# Designing a nanobody against a T9SS type A sorting domain-containing protein

Target, from a Bacteroidota bacterium: MVKIYPNPTHQNLTIEGDNLKTIRITDLLGREVFRKELQPKMSRQQIELPVLHSGVYLYTIHTINDTKSGKLLIE

Starting nanobody, numbered sequentially: DVQLVESGGGLVQPGGSLRLSCAASGDTIRDYLLGWYRQAPGKQRELVATITPKDSTYYADSVKGRFTISRDNAKNTVYLQMNSLRPEDTAVYYCNADNLRDPDGDGDYWGQGTLVTVSS

The predicted pose of the binder on its target:
């Protein structure tokens, strides 16, 4: 199970899960605003995002076996 | 479980107006990210408007200045006021409520849709 919080956030995210590979964040037009390779052996990782305009974004987290997607609100 | 029921769709002439309503049950929507999406035949579903728990609003460029999203927490309802309608606004409109605080991502709910047809 992959968890991502806090949501909403300003710049800081925590991602929890097994076998984490990547996180990708796009705006609503599908333009990538952030990508990071994750460390699969760390079940909890803290990520600092670039400064983004307030608004709704889409995240995609890949693990070795699975993909989790959702909405991220930047405020 | 949240259930969403849209209403207010119909046939309207270009330049006309409609107001869509989305009544929620099963939970209060005060802290949800709320939105309206639409899907025209043969096209992908696209965001139309969204409103945050803090009442910030975001609109697709194609509807800015013509559509207004709002909510009434006491009635557990979200609205879309659509003015100056155009044929390209023809679509099924879907209400969405997303509990962003659910770290498992299981708090994303959709209605069944209401058809809006804009034609002479």
């Amino acid at each position: 199970m992959v968890k991502i919080y806090p949501n909403p956030t300003h710049q800081n995210l925590t991602i929890e899960g097994d076998n984490l590979k990547t996180i990708r964040i796009t705006d609503l037009l599908g333009r990538e605003v952030f990508r990071k390779e994750l460390q699969p052996k760390m079940s909890r990782q803290q990520i600092e995002l670039p400064v983004l305009h307030s608004g709704v974004y889409l995240y995609t987290i890949h693990t070795i076996n699975d993909t989790k997607s959702g909405k991220l609100l930047i405020e | 479980d949240v259930q969403l029921v849209e209403s207010g769709g119909g046939l309207v002439q270009p330049g006309g107006s409609l107001r869509l309503s989305c009544a929620a049950s099963g939970d209060t929507i005060r802290d949800y990210l709320l939105g309206w999406y639409r899907q025209a035949p043969g096209k992908q579903r696209e965001l139309v408007a969204t409103i945050t728990p803090k009442d910030s609003t975001y609109y697709a460029d194609s509807v800015k200045g013509r559509f207004t999203i709002s909510r009434d927490n006491a009635k557990n309802t979200v609205y879309l006021q659509m003015n100056s309608l155009r044929p390209e606004d023809t679509a099924v409109y879907y209400c969405n409520a997303d509990n962003l605080r659910d770290p498992d991502g299981d708090g994303d709910y959709w209605g069944q849709g209401t058809l809006v047809t804009v034609s002479s």

All structures and outcomes here are model predictions, and none has been tested experimentally.

## G105N and D108M

Problem: The binder's Gly105 grazes target Lys68, and Asp108, also in CDR3, forms a salt bridge with target Lys71. Is complex formation favoured or disfavoured by G105N with D108M?

Solution: Neither; predicted binding is about the same, so the starting sequence remains the working design. Met108 makes no steady contact, but Asn105 hydrogen-bonds to the backbone of target Ser69. Binder Tyr37 gains a hydrogen bond to Lys71, and binder Asp104 packs against target Lys3. These gains may offset the lost bridge.

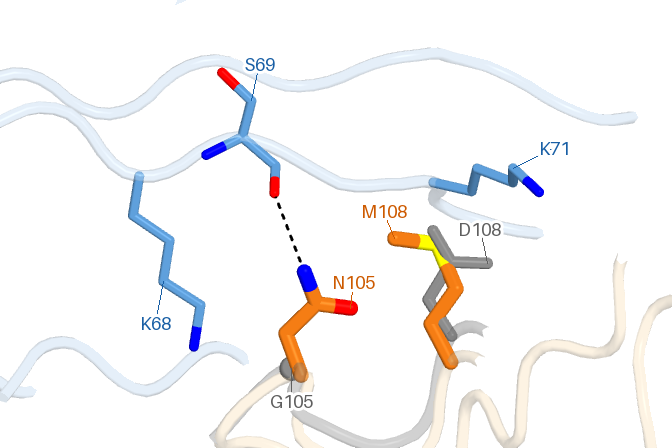
G105N and D108M with target Lys68, Ser69 and Lys71, showing old side chains in gray, new ones in orange and target residues in blue. These views use one predicted model apiece and draw its polar contacts as dashes; the text counts only contacts that most of the models share.

## D98E

Problem: Asp98 in the binder's CDR3 also forms a salt bridge with target Lys71. Should the D98E mutant bind worse than the working design?

Solution: Yes, it is predicted to bind worse. Glu98 keeps the bridge and binder Tyr37 gains a hydrogen bond to Lys71, but binder Leu100 and Asp108 lose their contacts with that lysine, and Pro103 leaves target Lys3. The longer side chain probably unsettles its neighbours despite carrying the same charge.

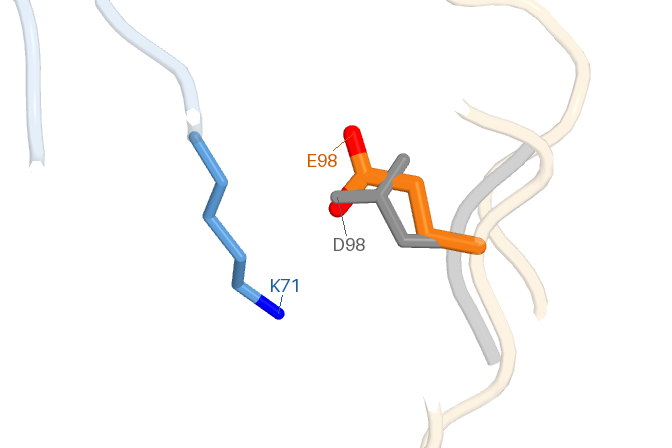
D98E with target Lys71.

## L100E

Problem: Leu100 in CDR3 packs against target Asn7, Lys71 and Leu73. How would you characterise the effect of L100E on binding?

Solution: Strongly unfavourable: predicted binding suffers greatly, and no reliable complex emerges. Leucine probably fits against Leu73 and the hydrocarbon stem of Lys71, where burying a charge would be costly.

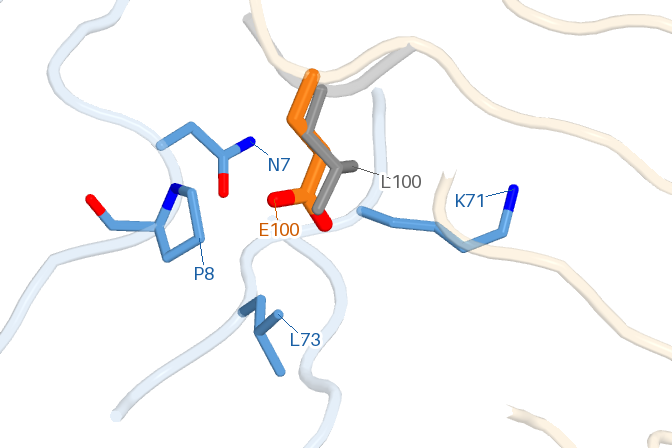
L100E laid onto the earlier design's pose, with target Asn7, Pro8, Lys71 and Leu73.

## N96W, D98E and P103D

Problem: In CDR3, Asn96 hydrogen-bonds to target Lys71, Asp98 pairs with its charge, and Pro103 rests against target Lys3. True or false: N96W, D98E and P103D together would cost the binder some binding.

Solution: True, much of the predicted binding is lost, and the mutant cannot be placed with confidence. D98E is unfavourable alone, and a bulky tryptophan may further disturb the polar cluster around Lys71, but the blame cannot be divided.

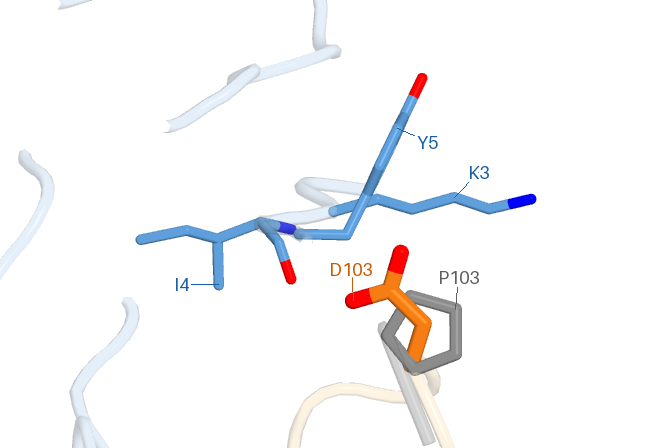
P103D laid onto the earlier design's pose, with target Lys3, Ile4 and Tyr5.

## N96I

Problem: The amide of binder Asn96 hydrogen-bonds to target Lys71. Does the binder bind better with N96I?

Solution: No, it is predicted to bind far worse, with no dependable pose. Isoleucine's side chain cannot accept a hydrogen bond, which suggests that the lysine's charged tip needs a compact polar partner here.

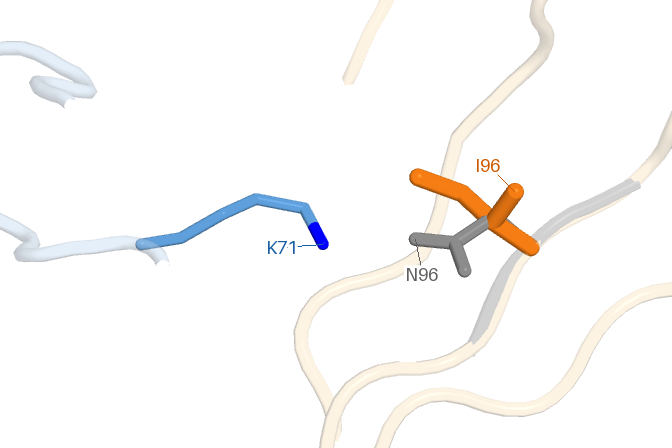
N96I laid onto the earlier design's pose, with target Lys71.

## K54R and P103W

Problem: Lys54 in CDR2 packs against target Glu75 and forms a salt bridge with it, while binder Pro103 touches target Lys3. Do K54R and P103W favour or disfavour the complex?

Solution: The model disfavours it. Arg54 keeps the bridge without the packing. Trp103 spreads over target Lys3, Ile4 and Tyr5, but binder Asp104 loses its backbone hydrogen bond to target Lys68. The wider contact may come at the expense of loop shape, though either replacement could be responsible.

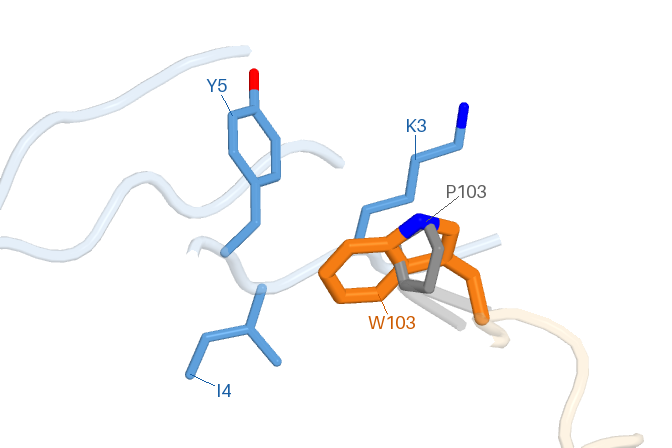
P103W with target Lys3, Ile4 and Tyr5.

## L33M and G105E

Problem: Leu33 in CDR1 lies against target Val56 and Lys71, and binder Gly105 brushes target Lys68. Should the mutant with L33M and G105E bind worse than the working design?

Solution: Yes, far worse in the prediction, which yields no trustworthy complex. Methionine may fit poorly, or glutamate may strain an already acidic loop; there are no contacts to settle the matter.

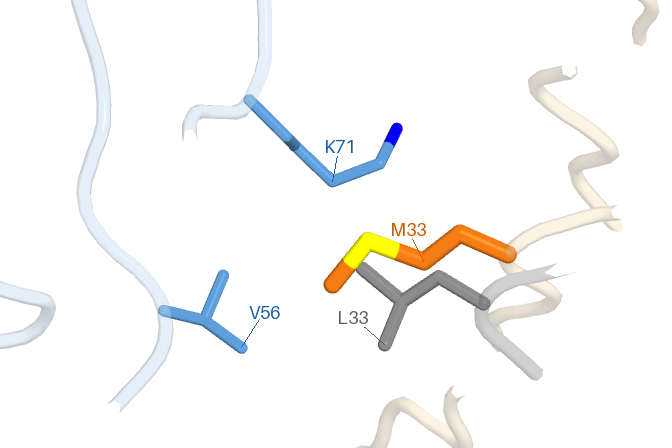
L33M with target Val56 and Lys71.

## T52P, Y58S and G105I

Problem: In CDR2, Thr52 packs against target Leu73 and Tyr58 against target Gly55, while CDR3's Gly105 skims target Lys68. What is the effect of T52P, Y58S and G105I together?

Solution: Very unfavourable: computed binding drops sharply. Pro52 still meets Leu73, but Ser58 only grazes target Leu28 and Ile105 has no lasting contact. Binder Asp104 gains a salt bridge to target Lys3 but loses its backbone bond to Lys68, and Pro103 leaves Lys3. Losing the aromatic ring and shifting CDR3 may both contribute.

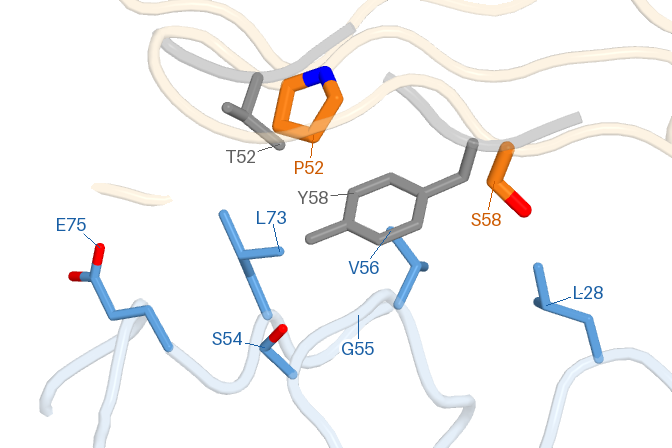
Y58S and T52P with target Leu28, Ser54, Gly55, Val56, Leu73 and Glu75.

## D55G and D104L

Problem: Asp55 in CDR2 has no steady target contact. Asp104 in CDR3 packs against target Met1 and makes a backbone hydrogen bond to target Lys68. True or false: D55G with D104L would cost some binding.

Solution: False; the mutant gains predicted binding and becomes the working design. Leu104 keeps both contacts and also packs against target Lys3, while Gly55 stays clear of the target. Leucine plausibly suits methionine and the nonpolar stem of lysine, although Gly55 could help indirectly.

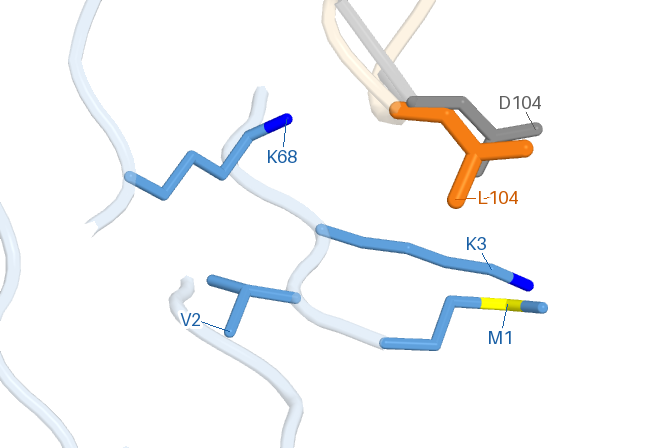
D104L with target Met1, Val2, Lys3 and Lys68.

## K54N and P103M

Problem: Binder Lys54 packs and pairs with target Glu75. Binder Pro103 now packs against target Lys3 and Tyr5 and shares a backbone hydrogen bond with target Ile4. Is binding better with K54N and P103M?

Solution: No, it is expected to be worse. Met103 preserves the proline's contacts, whereas the short, neutral Asn54 hardly reaches Glu75. The missing salt bridge is the likelier cause, though proline's rigidity may also matter.

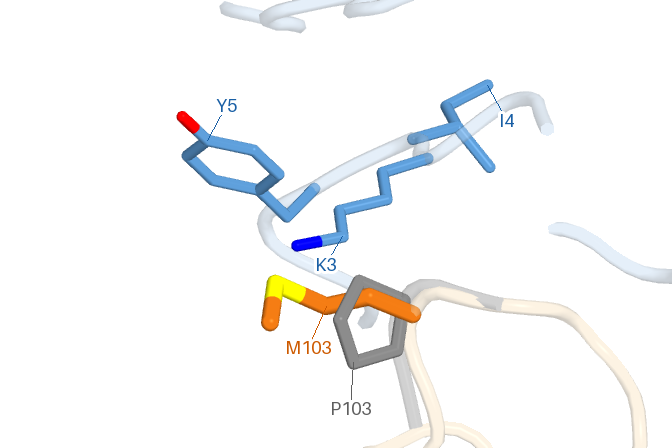
P103M with target Lys3, Ile4 and Tyr5.

## D108E

Problem: Binder Asp108 forms a salt bridge with target Lys71. Is complex formation favoured or disfavoured by D108E?

Solution: It is predicted to be favoured, and this mutant becomes the working design. Glu108 makes the same bridge, so the contacts do not explain the gain. Its extra reach may allow a more relaxed geometry.

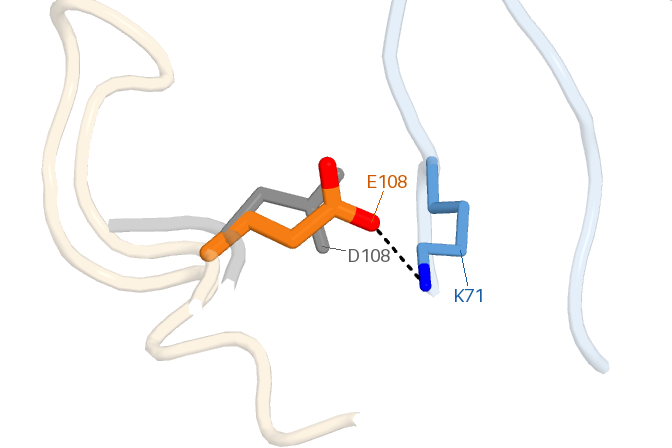
D108E with target Lys71.

## Y58M, R101K and G105T

Problem: Binder Tyr58 now packs against target Leu28. In CDR3, Arg101 shares a backbone hydrogen bond with target Asn7, and Gly105 lightly touches target Lys68. Should Y58M, R101K and G105T make the binder worse than the working design?

Solution: Yes, predicted binding is far worse. Met58 packs against target Leu28 and Val56, and Thr105 against Lys68. However, Lys101 merely brushes Asn7, binder Pro103 loses its backbone bond to target Ile4, and binder Asp98 stops packing against target Lys71. The added packing apparently cannot repay the lost backbone pairing.

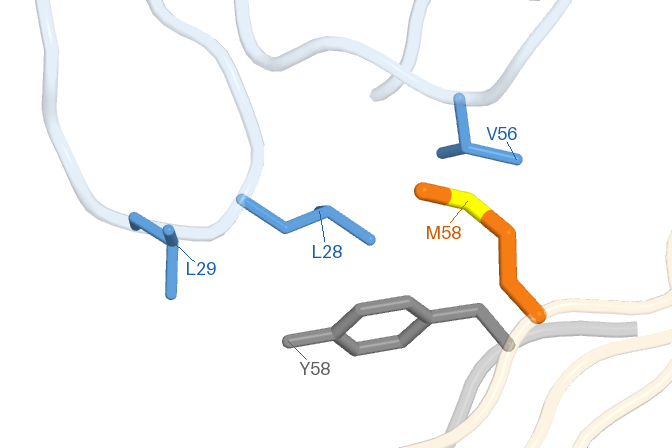
Y58M with target Leu28, Leu29 and Val56.

## L33V and D98W

Problem: Binder Leu33 touches target Val56 and Lys71, and binder Asp98 both packs and forms a salt bridge with that lysine. How would you characterise L33V with D98W?

Solution: Strongly unfavourable: modelled binding falls steeply, leaving no credible pose. Tryptophan removes the charge and adds bulk where even glutamate fares poorly, making it the main suspect, though this mutant does not isolate it.

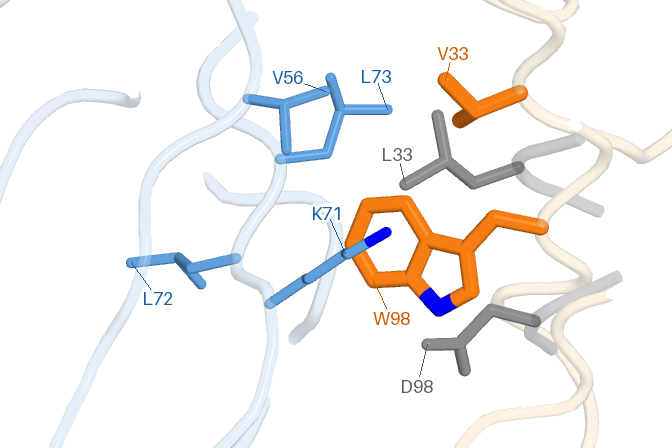
D98W and L33V with target Val56, Lys71, Leu72 and Leu73.

## P53I

Problem: Pro53 in CDR2 makes only glancing contact with target Leu73. True or false: P53I would cost some binding.

Solution: True, and the predicted loss is large. Ile53 has no steady contact, and binder Lys54 stops packing against target Glu75. Framework Leu47 gains contact with target Leu28, and binder Tyr58 with target Ser54, but these do not compensate. Proline probably matters by holding CDR2 in shape.

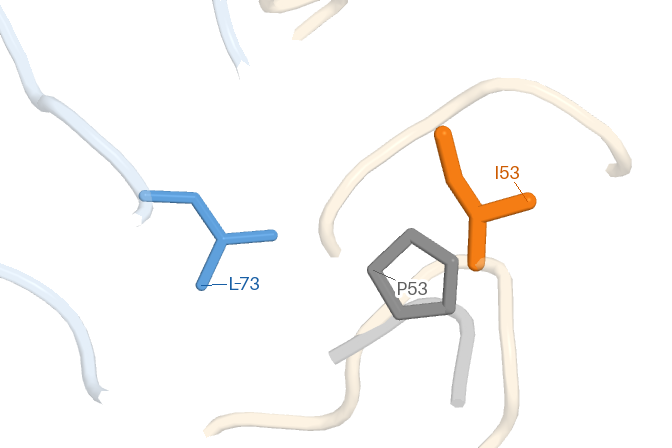
P53I with target Leu73.

## L100K and G105N

Problem: Binder Leu100 sits against target Asn7, Lys71 and Leu73, and binder Gly105 grazes target Lys68. Does the binder do better with L100K and G105N?

Solution: No, predicted binding is far worse, and the pose is uncertain. G105N is tolerated alongside D108M, so suspicion falls on Lys100. Together with L100E, this suggests that the site rejects a charge of either sign.

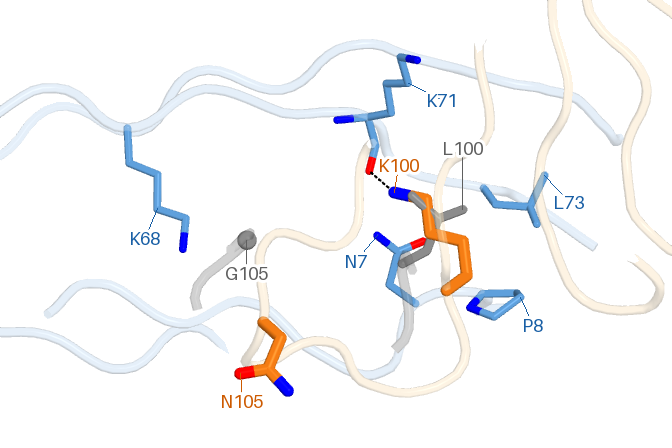
L100K and G105N with target Asn7, Pro8, Lys68, Lys71 and Leu73.

## K54Y

Problem: Binder Lys54 offers target Glu75 both packing and a salt bridge. Does K54Y favour or disfavour the complex?

Solution: It disfavours it in the prediction. Tyr54 packs against Glu75 and hydrogen-bonds to it, and binder Leu47 gains contact with target Leu28. A neutral hydrogen bond seems a poor substitute for the charge pair.

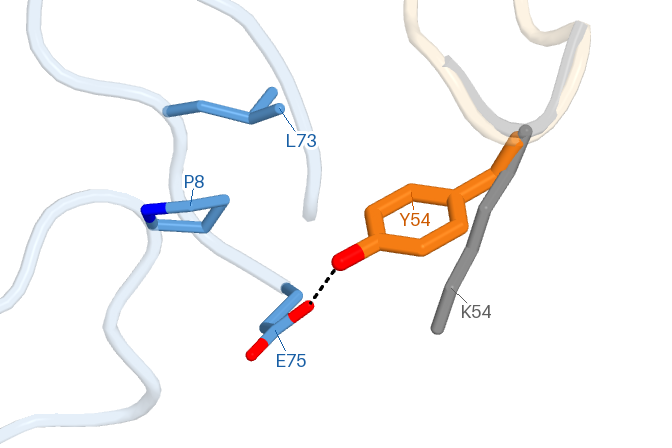
K54Y with target Pro8, Leu73 and Glu75.

## L33V, N99D and D106E

Problem: Binder Leu33 packs against target Val56 and Lys71. In CDR3, Asn99 has no steady contact and Asp106 just reaches target Lys68. Should the mutant with L33V, N99D and D106E bind worse than the working design?

Solution: No, it is predicted to bind better and becomes the working design. Val33 only brushes Val56, Lys71 and target Leu73, while Asp99 and Glu106 make no lasting contacts. Binder Leu47 gains packing against target Leu28, and binder Asp98 loses its packing against Lys71. These contacts do not explain the gain, and no single replacement can be credited.

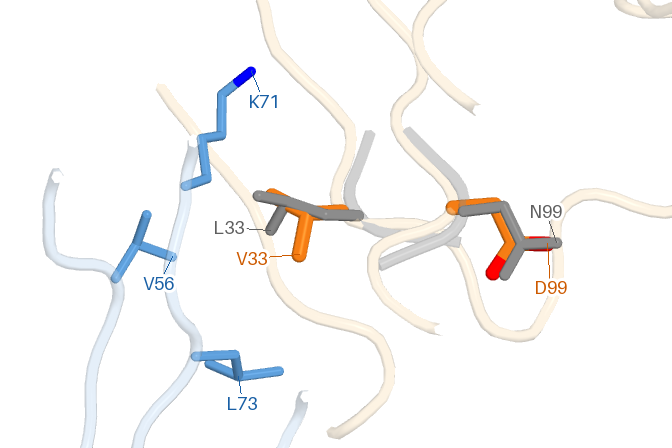
L33V and N99D with target Val56, Lys71 and Leu73.

## What the target wants

The best design carries L33V, D55G, N99D, D104L, D106E and D108E. It is predicted to bind far better than the start, with a confidently modelled interface.

Final sequence: DVQLVESGGGLVQPGGSLRLSCAASGDTIRDYVLGWYRQAPGKQRELVATITPKGSTYYADSVKGRFTISRDNAKNTVYLQMNSLRPEDTAVYYCNADDLRDPLGEGEYWGQGTLVTVSS

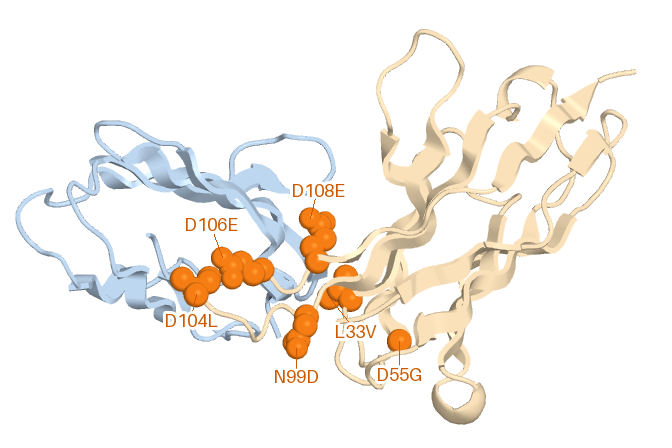
The final complex, with the target pale blue, the binder pale orange and the changed side chains as orange spheres.

The predictions favour surrounding target Lys71, a strand residue, with polar partners from CDR3: asparagine at 96, the short aspartate at 98, and glutamate over aspartate at 108. Nearby, they favour uncharged Leu100 against target Asn7, Lys71 and Leu73. Further along the loop, the favoured design pairs Pro103's backbone with target Ile4 and lays Leu104 against target Met1 and Lys3.

In CDR2, the predictions favour Pro53 and Lys54, the latter both packing and pairing with target Glu75. Binder Thr52 covers target Leu73, while binder Tyr58 and Leu47 cover target Leu28.

They disfavour a charge at binder position 100, nonpolar side chains at 96, extra length or bulk at 98, and added packing that comes at the cost of CDR3's backbone hydrogen bonds to the target.